# Single-residue changes in a minibinder against an HPF/RaiA family protein

The target is an HPF/RaiA family ribosome-associated protein from Clostridioides.

Target sequence: MDIKIIKKHNKEISKDIELAIHQKLNFLEVFLKENDYIKITVEQNKLSYKIELLLEYNKKIIKMNEVSGDFFSSLEKITNRLKRKLYKIYHMNLNVDSNNIPFKKVIKTTNKQKKEDIKRKQIKLKPMSEEEAFLQMELLGYSYFLFYNQNFIMSLIHLNKNGQYELIEGFLK

Starting binder sequence: QSIEDMTRKELQEFAPQFARYVAEKSGSERLGRAALSALQFSEDVDEEEARPLAAFYMEIFTRALQ

All structures and changes in binding described here are computed predictions, not measurements.

## Round 1: alanine 34 to asparagine

Here, changing alanine 34 to asparagine in the binder's second helix keeps predicted binding steady. Alanine rests against target Asn26 and Glu29. Asparagine hydrogen-bonds to Glu29 and the Asn26 backbone and reaches Phe27, but the binder shifts and its Ser37 loses a bond to the backbone of target Lys24, possibly offsetting the gain. Only improvements are carried forward, so the starting design remains the running best.

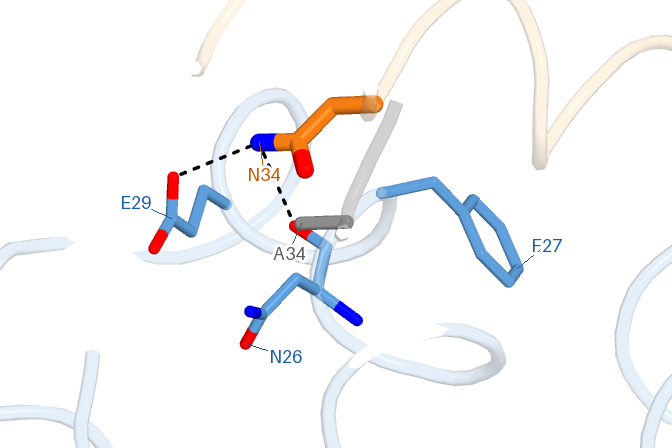
Binder alanine 34 (gray) to asparagine (orange), with target Asn26, Phe27 and Glu29 in blue. Throughout, dashed lines are the polar contacts of just the one model drawn; only those that persist from model to model count as bonds in the text.

## Round 2: tyrosine 57 to phenylalanine

After tyrosine 57 is changed to phenylalanine in the third helix, predicted affinity holds. Although the pose shifts, the ring stays against target Phe27, Phe31 and Lys83. The hydroxyl's hydrogen bond to the Lys83 backbone disappears, which suggests that it is dispensable.

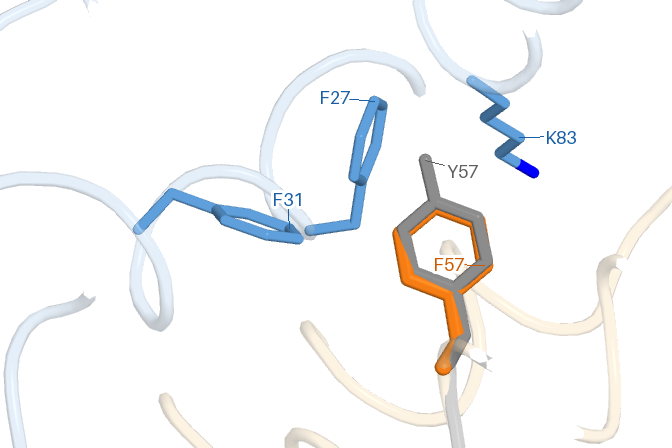
Tyrosine 57 to phenylalanine, overlaid in the new pose, with target Phe27, Phe31 and Lys83.

## Round 3: threonine 62 to lysine

Changing threonine 62 to lysine, late in the third helix, seems neutral for modelled binding. Neither side chain keeps a stable contact with the target. The binder moves and its Ser42 meets target Glu76, without evident benefit.

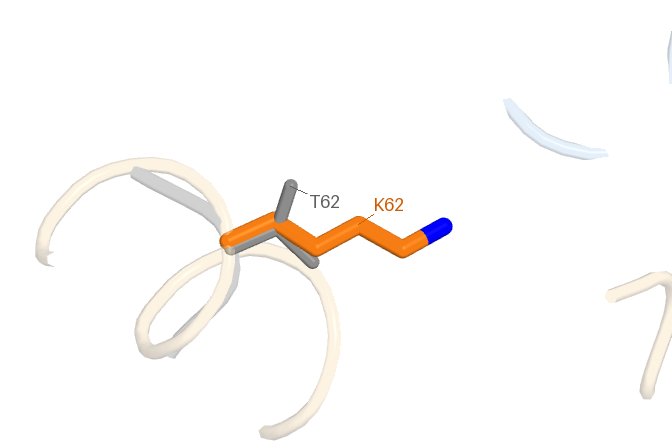
Threonine 62 to lysine, overlaid in the new pose, with no target residue near enough to draw.

## Round 4: glutamate 4 to tryptophan

With glutamate 4 changed to tryptophan in its N-terminal loop, the binder is predicted to bind like the running best. Glutamate has no persistent partner here, whereas tryptophan lies against target Phe134 and Glu138 in a shifted pose. Added contact at this spot appears to count for little.

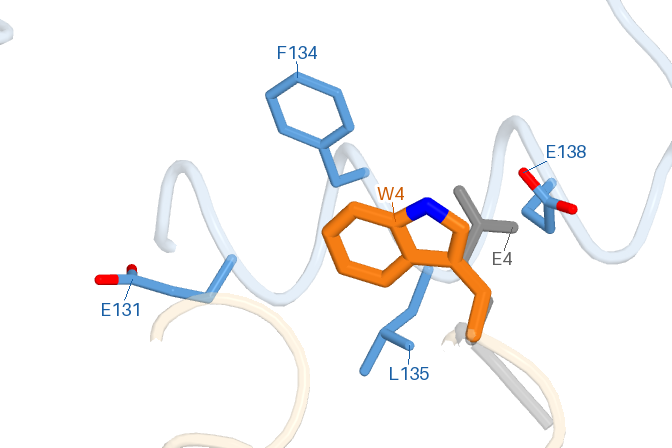
Glutamate 4 to tryptophan, overlaid in the new pose, with target Glu131, Phe134, Leu135 and Glu138.

## Round 5: phenylalanine 56 to leucine

Here, changing phenylalanine 56 to leucine in the third helix lowers predicted binding. Phenylalanine fits among target Phe31, Leu86, Tyr87, Tyr90 and His91, while leucine retains only Tyr87. The pose shifts, rearranging contacts along the binder's second helix. This largely aromatic patch probably needs a broad, flat ring to fill it.

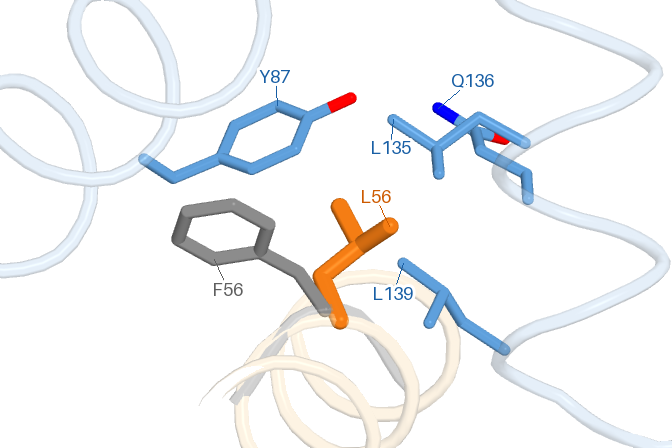
Phenylalanine 56 to leucine, overlaid in the new pose, with target Tyr87, Leu135, Gln136 and Leu139.

## Round 6: proline 52 to isoleucine

As a result of changing proline 52 to isoleucine in the third helix, predicted affinity increases greatly. Proline only grazes target Tyr87, whereas isoleucine settles against Tyr87, Glu132 and Gln136. The branched side chain plausibly fills a gap between these helical parts of the target, and removing proline may also steady the binder's helix. This design becomes the running best.

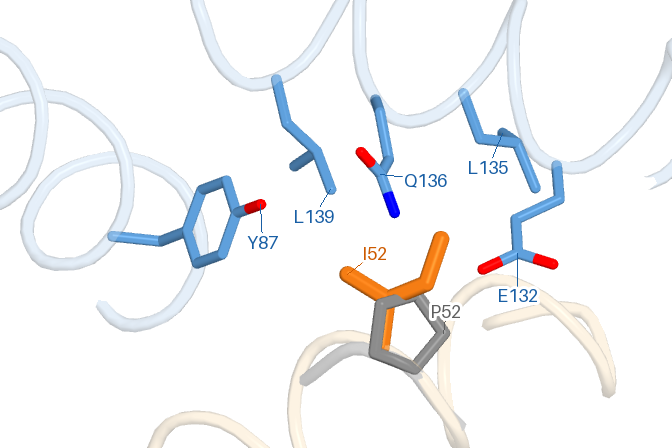
Proline 52 to isoleucine, overlaid in the new pose, with target Tyr87, Glu132, Leu135, Gln136 and Leu139.

## Round 7: phenylalanine 41 to glutamine

Changing phenylalanine 41 to glutamine, in the loop between the second and third helices, seems to hurt modelled binding. The ring leans on target Lys83, while glutamine merely brushes Glu76. A polar amide is probably a poorer cover for the hydrocarbon part of that lysine.

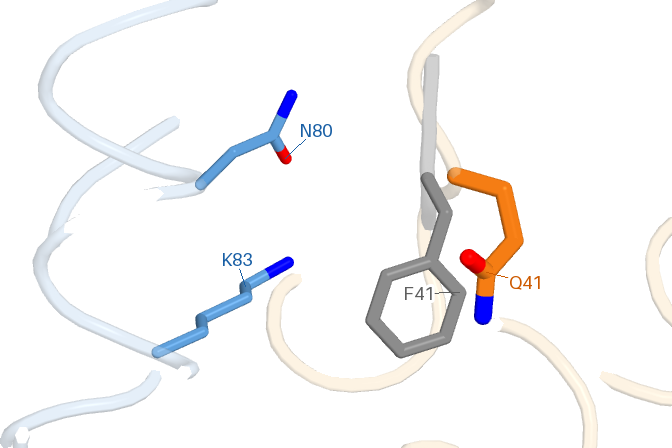
Phenylalanine 41 to glutamine, with target Asn80 and Lys83.

## Round 8: glutamine 40 to threonine

With glutamine 40 changed to threonine in the same loop, the binder is expected to bind like the running best. Both residues hydrogen-bond to target Lys83 through their own backbone, which likely explains the tolerance.

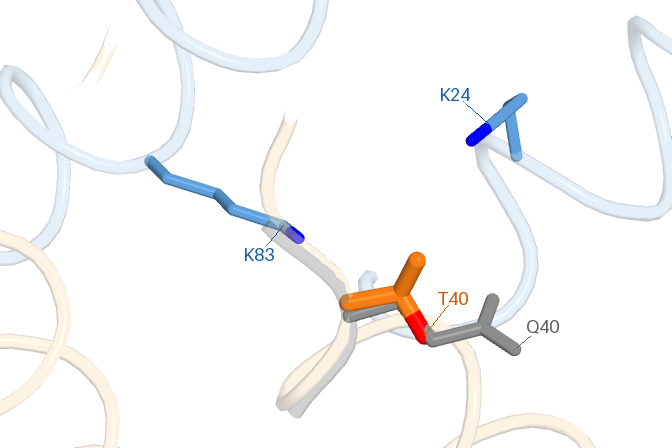
Glutamine 40 to threonine, with target Lys24 and Lys83.

## Round 9: alanine 34 to asparagine, alongside Ile52

Here, changing alanine 34 to asparagine in the Ile52 binder keeps predicted binding steady. Alanine touches only target Glu29. Asparagine again hydrogen-bonds to Glu29 and the Asn26 backbone and meets Phe27. These bonds may only repay the cost of taking the amide out of water.

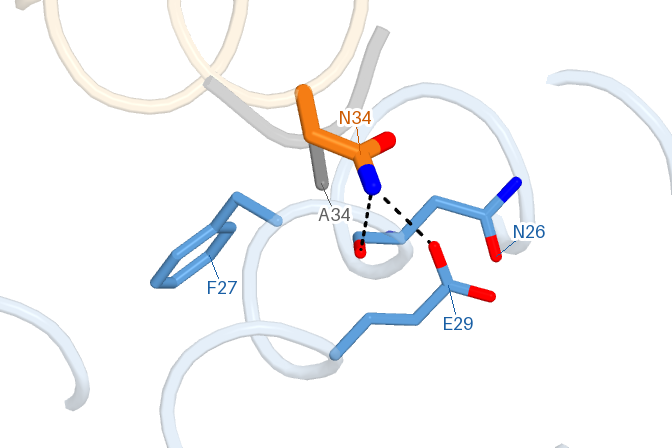
Alanine 34 to asparagine, with target Asn26, Phe27 and Glu29.

## Round 10: glutamate 48 to lysine

After glutamate 48 is changed to lysine, early in the third helix, computed affinity holds. The glutamate sits near the like charges of target Glu131 and Glu132. Lysine contacts target Leu135 but forms no salt bridge, so relieving the repulsion appears insufficient by itself.

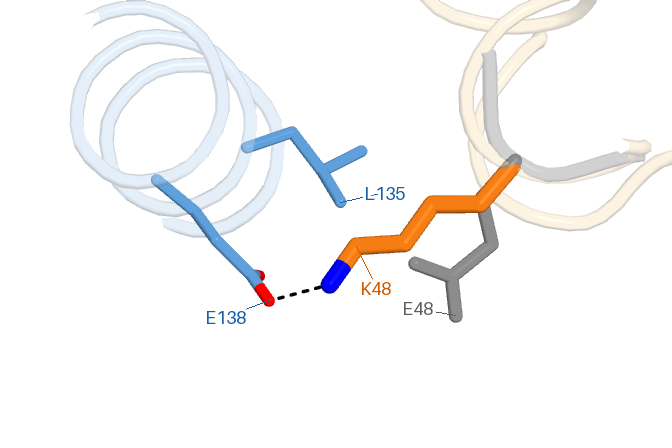
Glutamate 48 to lysine, overlaid in the new pose, with target Leu135 and Glu138.

## Round 11: isoleucine 52 to histidine

Changing isoleucine 52 to histidine seems to hurt modelled binding severely. The contacts with target Tyr87, Glu132 and Gln136 vanish, the binder shifts, and histidine finds no lasting partner. Its flat, polar ring probably fits poorly in the space that isoleucine fills.

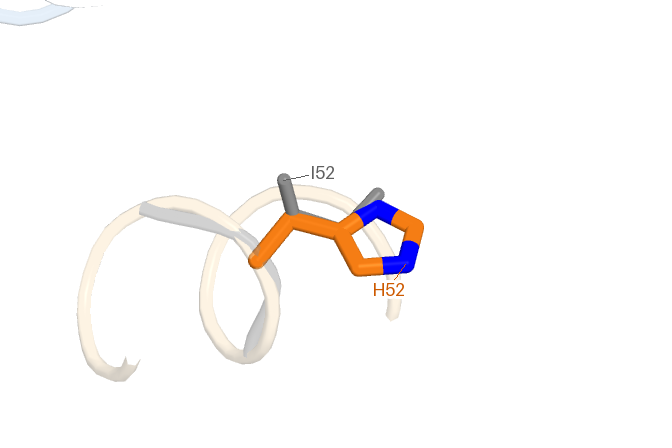
Isoleucine 52 to histidine, overlaid in the new pose, with no target residue near enough to draw.

## Round 12: valine 45 to aspartate

With valine 45 changed to aspartate in the loop before the third helix, the binder is predicted to bind worse than the running best. Valine's contact with target Asn80 gives way to a salt bridge with target Arg84. Meanwhile, binder Phe41 leaves target Lys83, and binder Ser42 loses its hydrogen bond to Asn80. The disturbed loop apparently costs more than the charge pair returns.

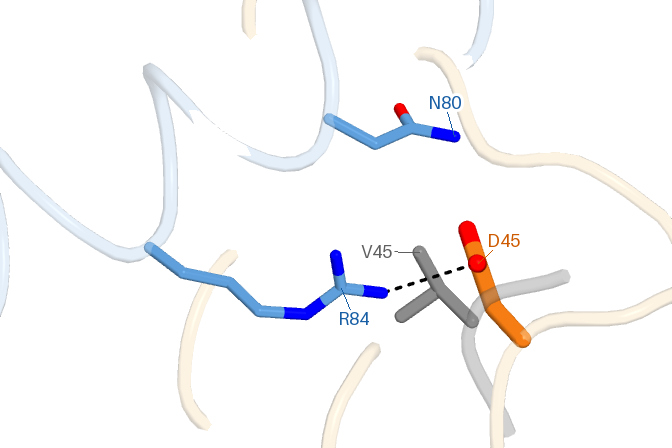
Valine 45 to aspartate, with target Asn80 and Arg84.

## Round 13: arginine 33 to glutamine

Here, changing arginine 33 to glutamine in the second helix leaves predicted binding about the same. Both side chains only skim target Asn26, consistent with a peripheral position whose charge matters little.

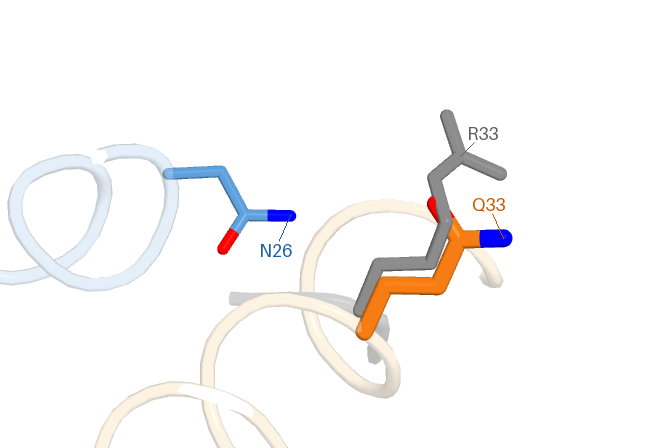
Arginine 33 to glutamine, with target Asn26.

## Round 14: glutamate 48 to leucine

As a result of changing glutamate 48 to leucine, predicted affinity increases. Leucine removes the negative charge beside target Glu131 and Glu132 and nestles against both, as well as Leu135. Because lysine also removes that charge without benefit, the gain probably depends on leucine's nonpolar fit. The design with Leu48 and Ile52 becomes the running best.

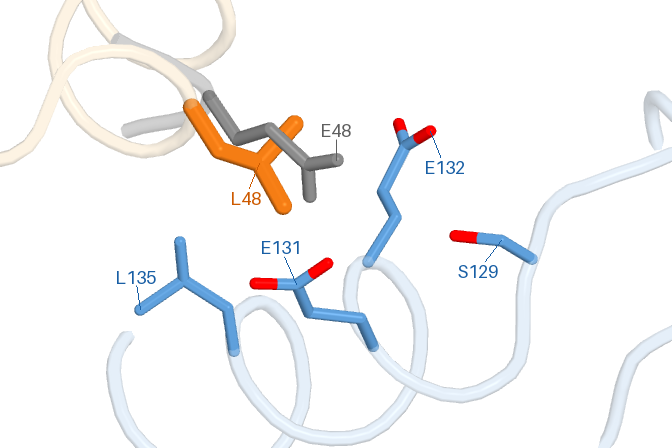
Glutamate 48 to leucine, with target Ser129, Glu131, Glu132 and Leu135.

## Round 15: serine 37 to alanine

Changing serine 37 to alanine in the second helix seems to weaken modelled binding greatly. Serine's hydroxyl hydrogen-bonds to the backbone of target Gln23 and Lys24, and its own backbone bonds to target Lys83. Alanine keeps none of these, the pose shifts, and binder Phe41 parts from Lys83. The hydroxyl likely anchors this end of the helix.

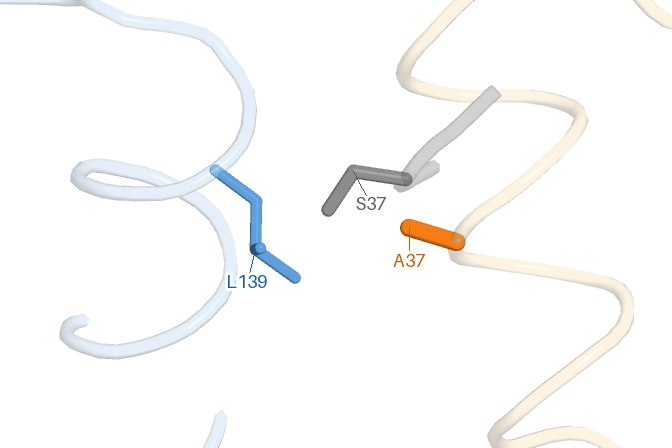
Serine 37 to alanine, overlaid in the new pose, with target Leu139.

## Round 16: isoleucine 52 to proline

With isoleucine 52 changed back to proline, the binder is predicted to bind far worse than the running best. Isoleucine now contacts target Tyr87, Glu132, Leu135 and Gln136, of which proline keeps only Leu135. Binder Leu48 also loses touch with Glu132, suggesting that its fit partly relies on Ile52.

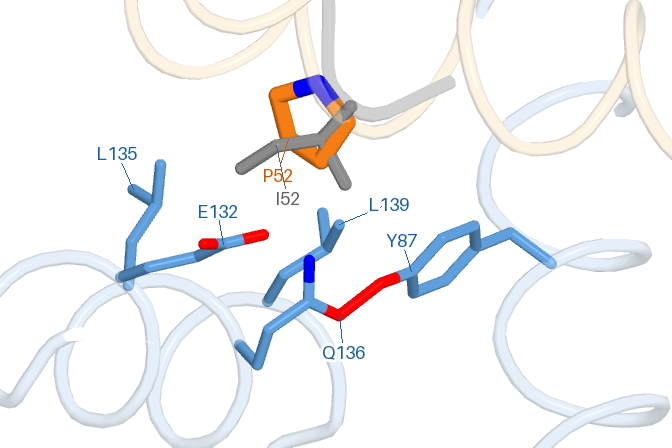
Isoleucine 52 to proline, with target Tyr87, Glu132, Leu135, Gln136 and Leu139.

## Round 17: isoleucine 52 to leucine

Here, changing isoleucine 52 to leucine sharply lowers predicted binding. The binder shifts, and leucine holds none of isoleucine's target contacts. Since leucine is equally large, nonpolar and well suited to helices, isoleucine's advantage probably comes from its shape, branched next to the backbone, more than from the absence of proline.

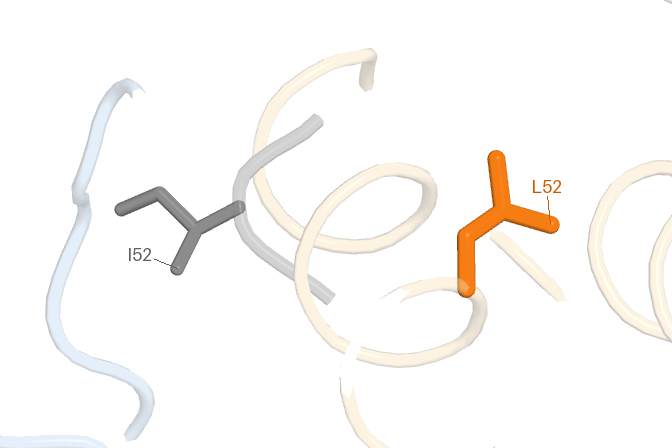
Isoleucine 52 to leucine, overlaid in the new pose, with no target residue near enough to draw.

## Round 18: glutamate 4 to lysine

After glutamate 4 is changed to lysine, computed affinity holds. In the running best, this loop glutamate forms a salt bridge with target Lys126, and lysine puts a like charge there instead. The contacts do not explain why this carries no penalty.

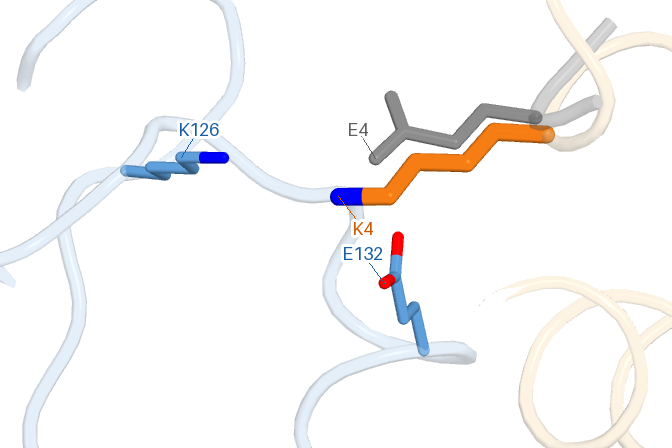
Glutamate 4 to lysine, with target Lys126 and Glu132.

## Round 19: phenylalanine 56 to isoleucine

Changing phenylalanine 56 to isoleucine seems to hurt modelled binding severely. The ring meets target Tyr87, Tyr90 and His91, whereas isoleucine reaches only Tyr87. Binder Phe41, Glu49 and Ile52 also lose their close fit against target Lys83, Arg84 and Tyr87, respectively. As with leucine, a smaller aliphatic group appears unable to replace the ring, despite new contacts along the binder's second helix.

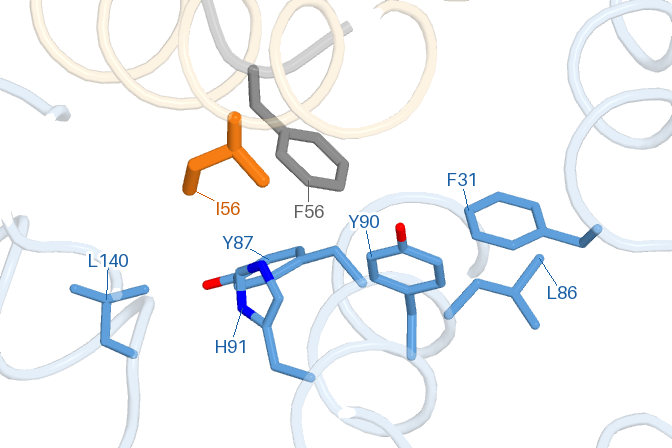
Phenylalanine 56 to isoleucine, with target Phe31, Leu86, Tyr87, Tyr90, His91 and Leu140.

## Final design: glutamate 48 to leucine and proline 52 to isoleucine

The best design overall comes from round 14 and is predicted to bind far better than the starting binder, with a confidently modelled interface.

Final binder sequence: QSIEDMTRKELQEFAPQFARYVAEKSGSERLGRAALSALQFSEDVDELEARILAAFYMEIFTRALQ

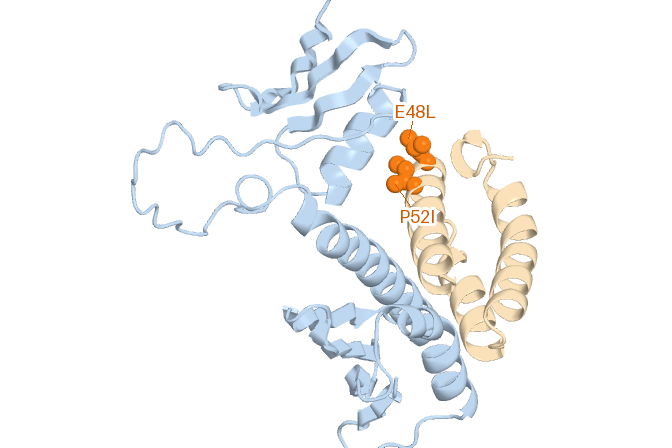
The final complex, with the target pale blue, the binder pale orange, and binder Leu48 and Ile52 as orange spheres.

## What the predictions favor against this target

On the binder's third helix, the predictions favor nonpolar side chains of particular shapes. Position 52 calls for isoleucine against target Tyr87, Glu132, Leu135 and Gln136, with proline, histidine and even leucine faring far worse. Position 56 prefers phenylalanine to leucine or isoleucine beside target Tyr87, Tyr90 and His91. At position 48, leucine suits the surface around target Glu131, Glu132 and Leu135 better than glutamate or lysine does.

On the second helix and the following loop, they favor binder Ser37 for its hydroxyl bonds to the target backbone, Phe41 against target Lys83, and Val45 against target Asn80. They argue against removing that hydroxyl or making these loop residues polar, even for a new salt bridge.

Binder positions 4, 33, 34, 40 and 62 tolerate the changes tried, and the ring at position 57 can do without its hydroxyl. Extra hydrogen bonds or peripheral contacts bring no predicted gain in these rounds, while a close nonpolar fit at positions 48 and 52 does.